The target was an mRNA interferase from Clostridia.

Target sequence: MAGRIYRGDLYYVDLEPVVGSEQGGLRPALIIQNNIGNFYSPTVIVAALSGRIETKAKMPTHHLIKANGRLEDDSLVLLEQIRTVDKSRLHEFAGHLNESDMLDVDKCLAISIALDKLYSSR

Starting nanobody, numbered sequentially: QVQLQESGGGLVQPGGSLRLSCAASGSISSRYIMGWYRQTPGNQRELVATISSRGRTNYADSLKGRFTISRENAENTVYLQMNSLKPEDTAIYYCKYLGKLSDDRYDRYWGQGTQVTVSS

Predicted structure:
Amino acid sequence: MAGRIYRGDLYYVDLEPVVGSEQGGLRPALIIQNNIGNFYSPTVIVAALSGRIETKAKMPTHHLIKANGRLEDDSLVLLEQIRTVDKSRLHEFAGHLNESDMLDVDKCLAISIALDKLYSSR
Amino acid sequence: QVQLQESGGGLVQPGGSLRLSCAASGSISSRYIMGWYRQTPGNQRELVATISSRGRTNYADSLKGRFTISRENAENTVYLQMNSLKPEDTAIYYCKYLGKLSDDRYDRYWGQGTQVTVSS
């Protein structure tokens, strides 16, 4: 099977249609779904990327990643802009985040969906 | 809008070389990625190589070393030099353009494809 999808992969994803402040259009997005789901489900869960990195890097749900050969600009992963999409929305592969980036992404995602306190609470 | 014009495909013997070109015209972004994908019947298009407007390249692992992508800034043209061609390289080769718009959205265009046939 060509091109399995892994957690930590970046793809250009068609996010239309959207309303209001939702992140739309064709843009890079990070695969945040677990790999069992990525392999067996017709859908994946993604977090949108944005190139608007001015002050947004200070938000606890944003993670900065650097440009590379497949991702033209430095970008923020927006862990508050998460969405389930059909795999047919995924287009060009744009890289894979290293373990260090994914640990930070995990923290941002946990904050975004209020799971960060599970680790502190007894 | 962006138009892509591919050329350079054809029939070649194993071990031979071909040079593909793709010229982009129209409303070309200052930030883009162009490249080549290839497709055999019954299969998905697979990455061959890409190059960004800033010169960053990327290759499919299995093709690195035999294929070289390059570009000419003044003409928004990319080239794929294919050396040591094998029958397995027989495919339709598609030029692809991915241009960044001012609002972080991307425009995406495909060429019509050019046939490369490697046959003894």
């Amino acid at each position: 099977m060509a091109g399995r999808i892994y957690r930590g992969d970046l793809y250009y994803v068609d996010l239309e249609p959207v309303v209001g402040s939702e992140q739309g259009g064709l843009r890079p997005a990070l695969i945040i779904q677990n790999n069992i789901g990525n392999f067996y489900s017709p859908t994946v869960i993604v977090a949108a990327l944005s190139g608007r990195i001015e002050t947004k890097a200070k938000m606890p749900t944003h993670h900065l990643i650097k440009a590379n050969g497949r991702l033209e600009d430095d970008s923020l992963v927006l862990l508050e802009q998460i969405r389930t999409v059909d795999k047919s929305r995924l287009h060009e592969f744009a890289g894979h985040l290293n373990e260090s980036d994914m640990l930070d992404v995990d923290k941002c995602l946990a904050i975004s969906i209020a799971l960060d306190k599970l680790y502190s609470s007894r | 809008q962006v138009q892509l014009q591919e050329s350079g495909g054809g029939l070649v013997q194993p071990g031979g070389s071909l040079r593909l070109s793709c010229a982009a015209s129209g409303s070309i972004s200052s930030r883009y990625i162009m490249g080549w994908y290839r497709q055999t019947p019954g299969n998905q298009r697979e990455l061959v190589a890409t190059i960004s407007s800033r010169g960053r390249t990327n290759y499919a692992d299995s093709l690195k070393g035999r294929f070289t992508i390059s570009r000419e800034n003044a003409e928004n043209t990319v080239y794929l030099q294919m050396n040591s061609l094998k029958p397995e390289d027989t495919a339709i080769y598609y030029c692809k353009y991915l241009g960044k718009l001012s609002d972080d959205r991307y425009d995406r265009y495909w060429g019509q494809g050019t046939q490369v046939t490697v046959s003894s």

All structures and binding changes here were computed by a predictive model, not measured.

The first mutant carried serine in place of Thr57 and tryptophan in place of Arg108, and its predicted affinity for the target increased. In CDR3, Trp108 gave up the arginine's salt bridge to target Glu92 and hydrogen bond to target His91, but still lay against His91 and Leu26, a surface that may suit a broad ring. In CDR2, Ser57 gained a backbone hydrogen bond to target Arg70. Either mutation could have helped, and both entered the working design.

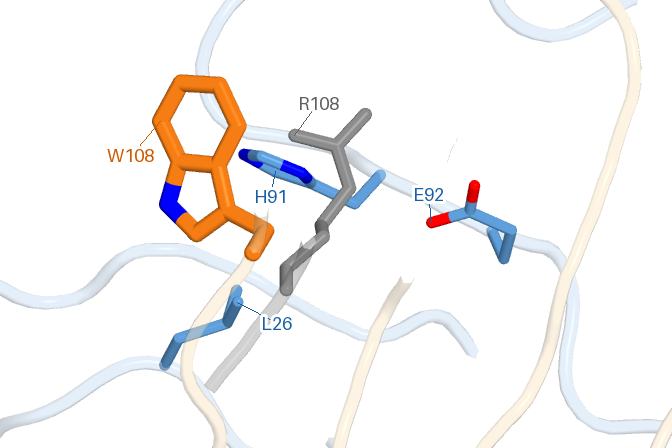
Tryptophan in place of Arg108 near target Leu26, His91 and Glu92, with the old side chain gray, the new one orange and target residues blue. Each close-up shows one of several predicted models, with close polar atoms joined by dashes; a bond that most other predictions lack is treated as absent in the text.

With serine in place of Asp103 and glycine in place of Arg105, the modelled strength of binding shrank sharply. Asp103 had rested against target Gly51 and Arg52, while Arg105 had formed a salt bridge with target Glu16. Their replacements only grazed the target, suggesting that this stretch of CDR3 had lost useful reach or charge. Neither mutation was kept.

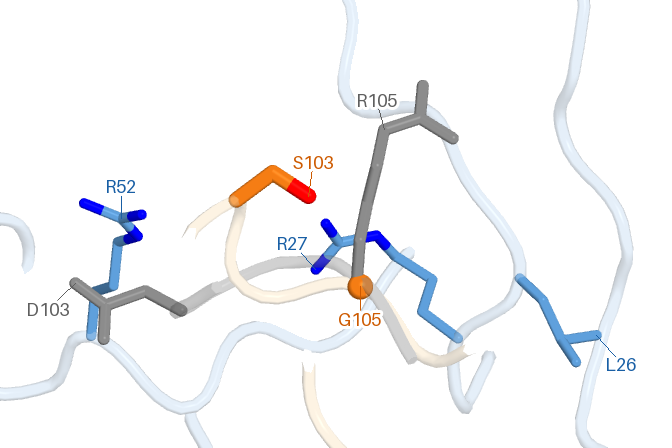
Serine in place of Asp103 and glycine in place of Arg105 near target Leu26, Arg27 and Arg52, with the old binder laid onto the new pose.

Serine in place of Lys96 together with valine in place of Tyr106 gave what was predicted to be a far worse binder. Ser96 lost the lysine's bonds to target His91 and Glu92. Val106 preserved the backbone pairing with target Leu26 but no longer reached Pro28, and the binder shifted on the target. The working design retained both original CDR3 residues.

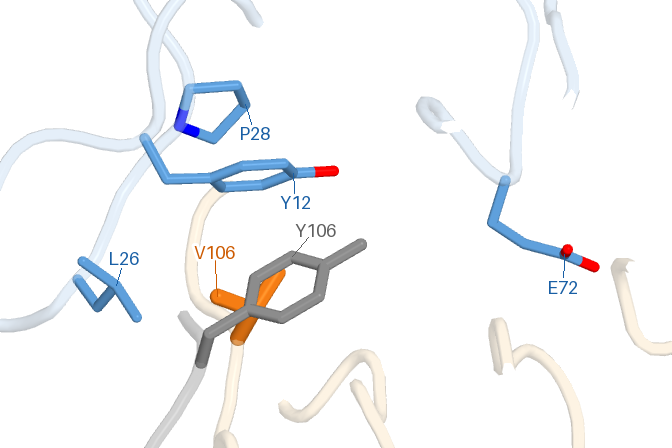
Valine in place of Tyr106, with target Tyr12, Leu26, Pro28 and Glu72.

Consider leucine in place of Thr50 and asparagine in place of Tyr106, which greatly worsened predicted binding. The binder adopted a different pose, with CDR2 position 50 touching target His91 instead of Glu92. Asn106 stayed beside target Leu26 but lost Tyr12 and Pro28, a largely nonpolar patch that a small amide probably covered poorly. The pair was discarded.

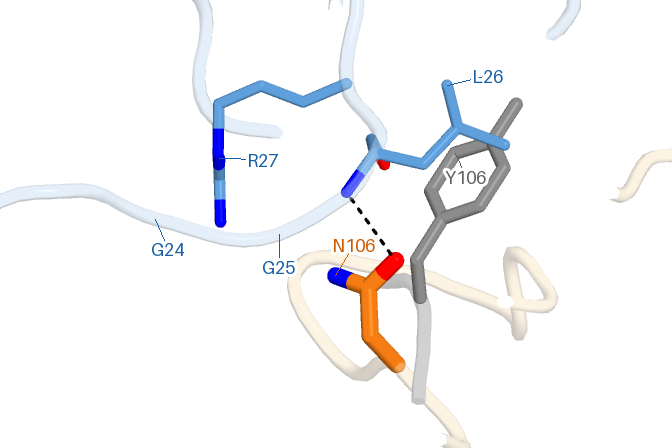
Asparagine in place of Tyr106 near target Gly24 through Arg27, with the old binder laid onto the new pose.

The binder carrying arginine in place of Leu98 and tyrosine in place of Asp104 fell far short of the working design in computed binding. Leu98 had nestled against target Tyr12, Leu26 and Glu92, and Asp104 had formed salt bridges with target Arg27 and Arg52. This mutant could not be placed reliably, so there were no new contacts to explain the result, and it was dropped.

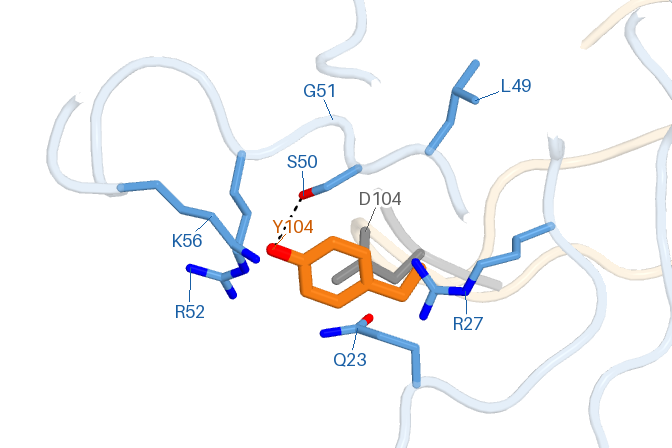
Tyrosine in place of Asp104, with target residues including Arg27, Ser50 and Arg52.

For the mutant with histidine in place of Arg31 and threonine in place of Ser53, predicted affinity decreased. Arg31 in CDR1 had made a salt bridge to target Asp73 and a hydrogen bond to the backbone of Glu72, whereas the shorter, mostly neutral histidine scarcely reached Asp73. Thr53 still hydrogen-bonded to target Glu72, making the lost arginine the likelier cause, although it was not tested alone. Neither mutation went forward.

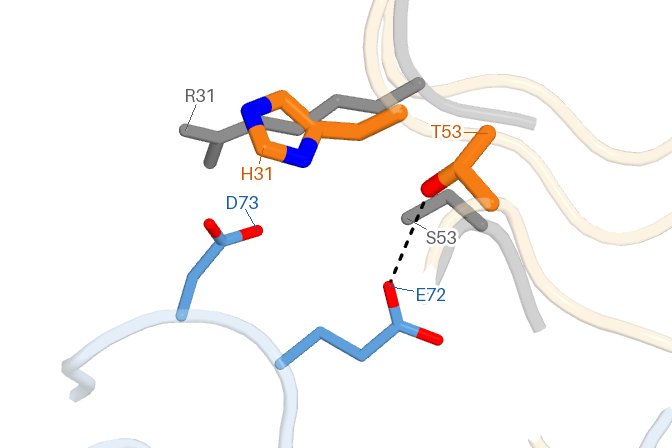
Histidine in place of Arg31 and threonine in place of Ser53, with target Glu72 and Asp73.

With isoleucine in place of Arg56 and proline in place of Trp108, the computed strength of binding grew. Arg56 in CDR2 had hydrogen-bonded to the backbone of target Asn68, but had also held a positive charge close to target Arg70. Isoleucine kept the packing against target Gly69 and Arg70, plausibly without that repulsion. Pro108 touched target Leu26 but lost His91. Both mutations joined the working design, their separate effects unknown.

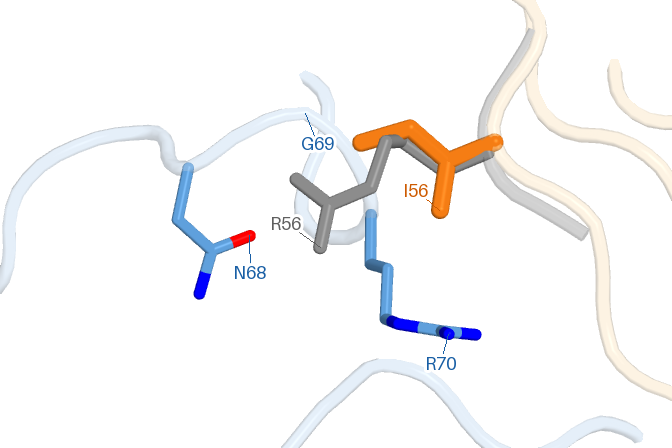
Isoleucine in place of Arg56, with target Asn68, Gly69 and Arg70.

Histidine in place of Arg31, now with tryptophan in place of Ile33, was predicted to make a much poorer binder. His31 again lacked the salt bridge to target Asp73. Trp33 extended from target Tyr12, the isoleucine's partner, to Arg70, Glu72 and Glu92, yet binder Thr50 and Tyr106 lost packing. The large ring may have crowded the interface even as it added contacts. The working design was unchanged.

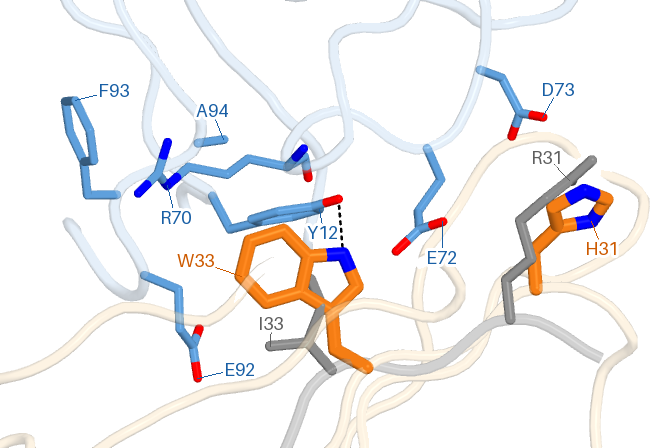
Tryptophan in place of Ile33 and histidine in place of Arg31, with target residues including Tyr12, Arg70, Glu72, Asp73 and Glu92.

Next came asparagine in place of Ser52 and tryptophan in place of Pro108, which improved modelled binding. Asn52 kept the serine's hydrogen bond to the backbone of target Gly69 and also leaned against Glu72. Trp108 recovered the contact with target His91, while binder Asp104 gained a salt bridge to target Arg27. Both larger side chains seemed to fill out the interface, and they were carried forward together.

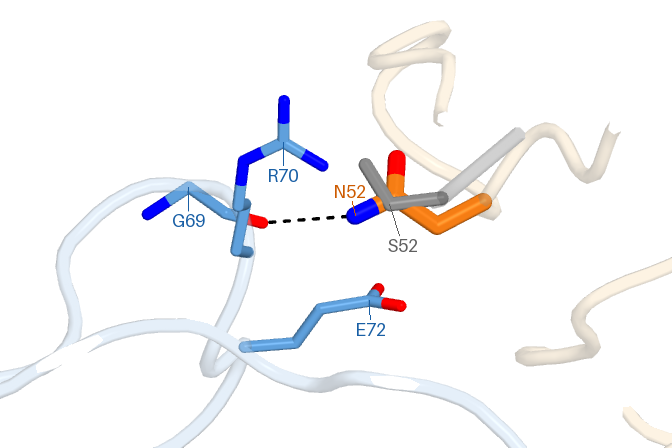
Asparagine in place of Ser52, with target Gly69, Arg70 and Glu72.

The mutant with threonine in place of Ser57 and arginine in place of Trp108 showed decreased predicted affinity. Position 57 kept its backbone hydrogen bond to target Arg70. Arg108 bonded to target Asp14 and His91 but left Leu26, hinting that covering the leucine was worth more here than a new salt bridge. This reversal agreed with the first mutant, and Ser57 and Trp108 stayed.

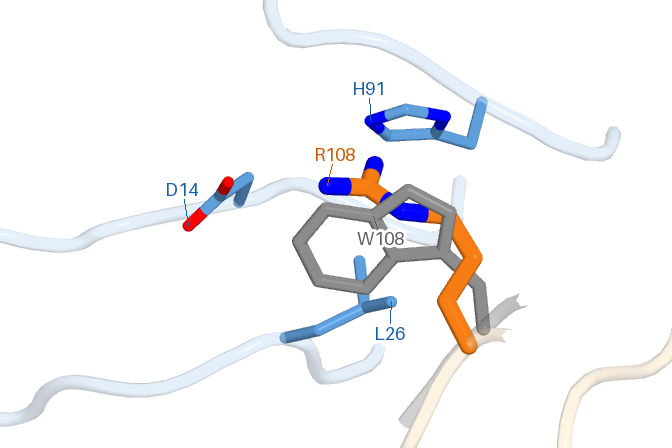
Arginine in place of Trp108, with target Asp14, Leu26 and His91.

With valine in place of Ile33 and aspartate in place of Ser53, the expected strength of binding shrank. Val33 still touched target Tyr12 and added Glu92. Asp53, however, lost the serine's hydrogen bond to target Glu72, probably because one carboxylate repels another and has no hydrogen to donate. The pair was set aside.

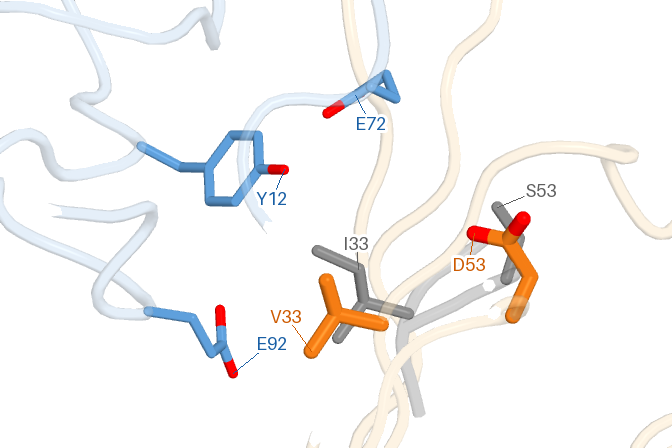
Valine in place of Ile33 and aspartate in place of Ser53, with target Tyr12, Glu72 and Glu92.

Leucine in place of Arg31 and glutamate in place of Asp104 yielded a worse binder in the prediction. Leu31 lay against target Glu72 but could not form the salt bridge to Asp73. Glu104 retained the salt bridges to target Arg27 and Arg52, while losing the packing against Ser50 and the hydrogen bond to Gly51. Lost charge at one site or extra length at the other could have been responsible, and neither mutation was adopted.

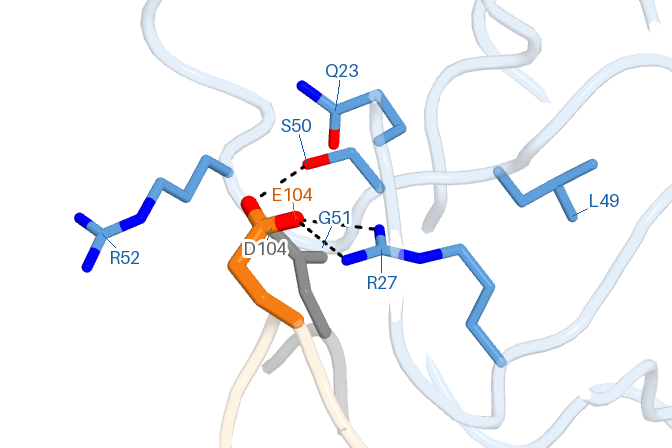
Glutamate in place of Asp104, with target residues including Arg27, Ser50, Gly51 and Arg52.

Consider leucine in place of Tyr106 and serine in place of Trp108, which severely weakened computed binding. Leu106 kept the tyrosine's contacts with target Tyr12 and Leu26, so these revealed no obvious fault. Ser108 merely brushed target Leu26 and lost His91. Removing both rings presumably left less nonpolar surface buried, and the working design kept them.

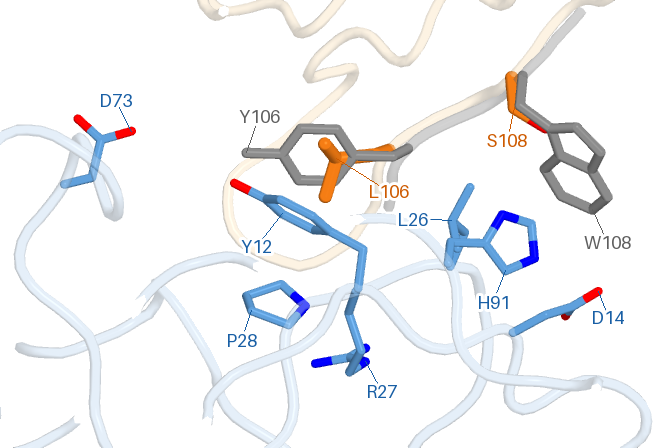
Leucine in place of Tyr106 and serine in place of Trp108, with target residues including Tyr12, Leu26, Pro28 and His91.

The binder carrying serine in place of Asn52 and lysine in place of Ser57 was predicted to underperform the working design by a wide margin. Ser52 kept its bond to target Gly69 but lost the packing against Glu72, and Lys57 preserved the backbone bond to target Arg70. These small changes did not explain so large a drop, though a positive charge near Arg70 may have contributed. The mutant was rejected.

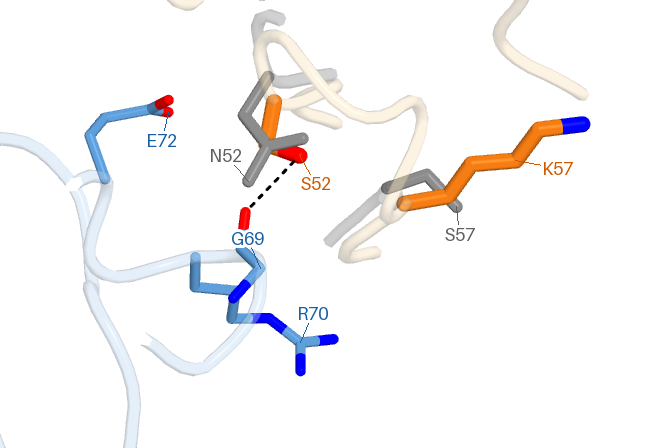
Serine in place of Asn52 and lysine in place of Ser57, with target Gly69, Arg70 and Glu72.

For the mutant with lysine in place of Ser53 and isoleucine in place of Asp104, modelled affinity decreased. Despite its complementary charge, Lys53 made no lasting contact with target Glu72, the serine's partner. Ile104 lay against target Arg27, Pro28 and Leu49 through Gly51, but gave up the aspartate's salt bridges and hydrogen bonds. The new packing apparently did not repay the polar losses, and both mutations were left behind.

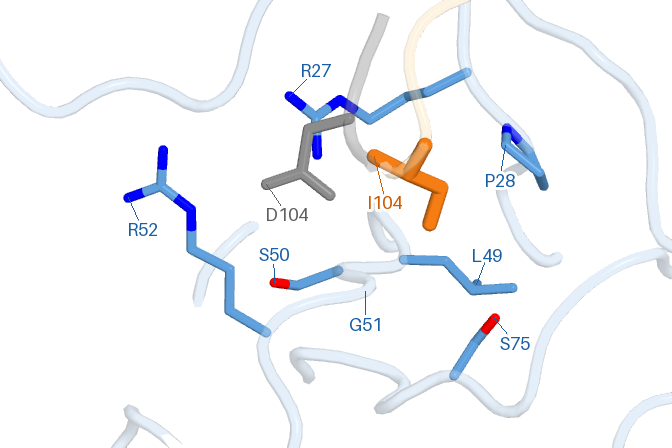
Isoleucine in place of Asp104, with target residues including Arg27, Pro28 and Leu49 through Arg52.

With tryptophan in place of Asn58 and lysine in place of Asp104, the predicted strength of binding fell steeply. Trp58 in CDR2 settled against target Arg70, which the asparagine had only skimmed. Lys104 lost the contacts with target Arg27 and Ser50 through Arg52, making only a backbone hydrogen bond to Leu26, and the pose shifted. Repulsion from the target's arginines was a plausible cause. The working design stood.

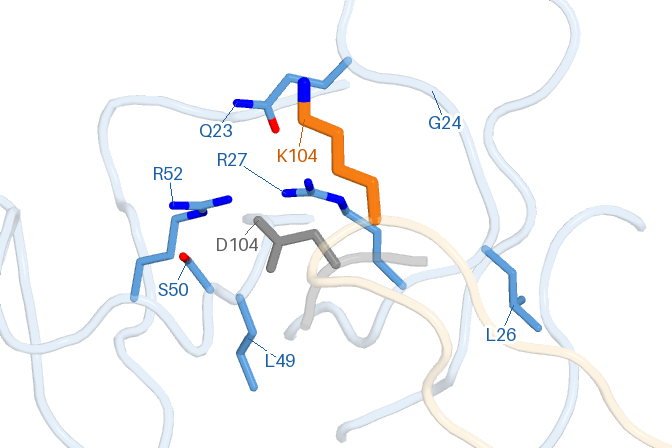
Lysine in place of Asp104, with target residues including Leu26, Arg27, Ser50 and Arg52.

Phenylalanine in place of Tyr106 and serine in place of Trp108 made a predicted worse binder. Phe106 retained the contacts with target Tyr12 and Leu26 and added Pro28, while Ser108 again lost His91 and hardly met Leu26. The decline was smaller than when leucine accompanied the same serine, suggesting that position 106 benefited from an aromatic ring. This pair was not kept either.

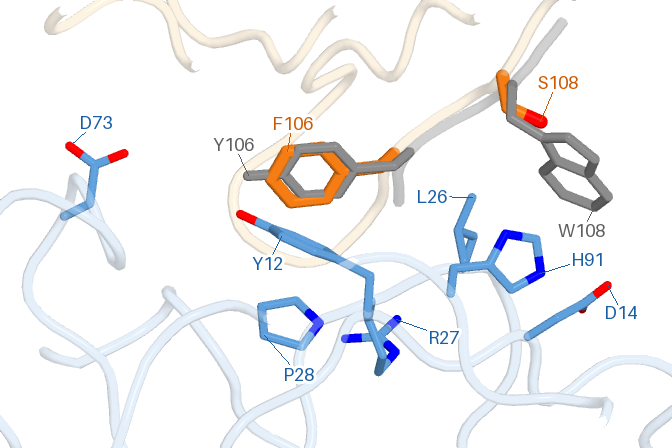
Phenylalanine in place of Tyr106 and serine in place of Trp108, with target residues including Tyr12, Leu26, Pro28 and His91.

The best design overall carried asparagine in place of Ser52, isoleucine in place of Arg56, serine in place of Thr57 and tryptophan in place of Arg108. It was predicted to bind far better than the starting nanobody, with a confidently modelled interface.

Final sequence: QVQLQESGGGLVQPGGSLRLSCAASGSISSRYIMGWYRQTPGNQRELVATINSRGISNYADSLKGRFTISRENAENTVYLQMNSLKPEDTAIYYCKYLGKLSDDRYDWYWGQGTQVTVSS

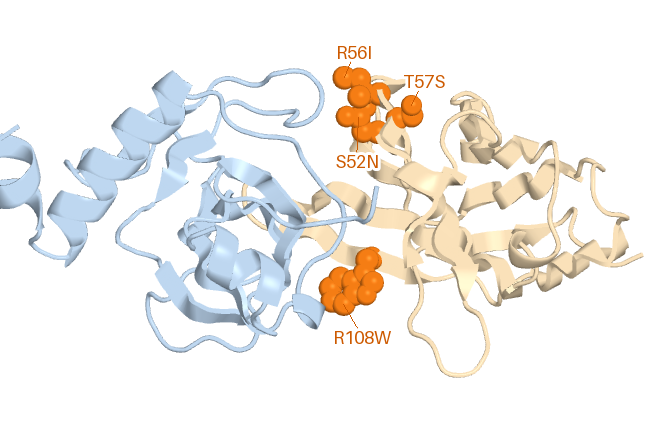
The whole final complex, with the target pale blue, the binder pale orange and the side chains that differ from the start as orange spheres.

Taken together, the predictions favored a CDR3 that covered the target's Tyr12, Leu26 and His91 with leucine at 98, an aromatic ring at 106 and tryptophan at 108, although proline at 108 also appeared in an improved mutant. They favored matched charges around that patch: binder Asp104 with target Arg27 and Arg52, binder Lys96 with target Glu92, binder Arg105 with target Glu16, and binder Arg31 with target Asp73. Along the target loop from Gly69 to Glu72, the preferred CDR2 had asparagine at 52, serines at 53 and 57, and nonpolar isoleucine at 56.

Because mutations came in pairs, most single-position preferences remained inferences. With that caution, the predictions argued against positive charge at binder positions 56 and 57 near target Arg70, either charge at 53, a bulky ring at 33, nonaromatic residues at 106, serine or arginine at 108, and replacing Arg31 or Asp104.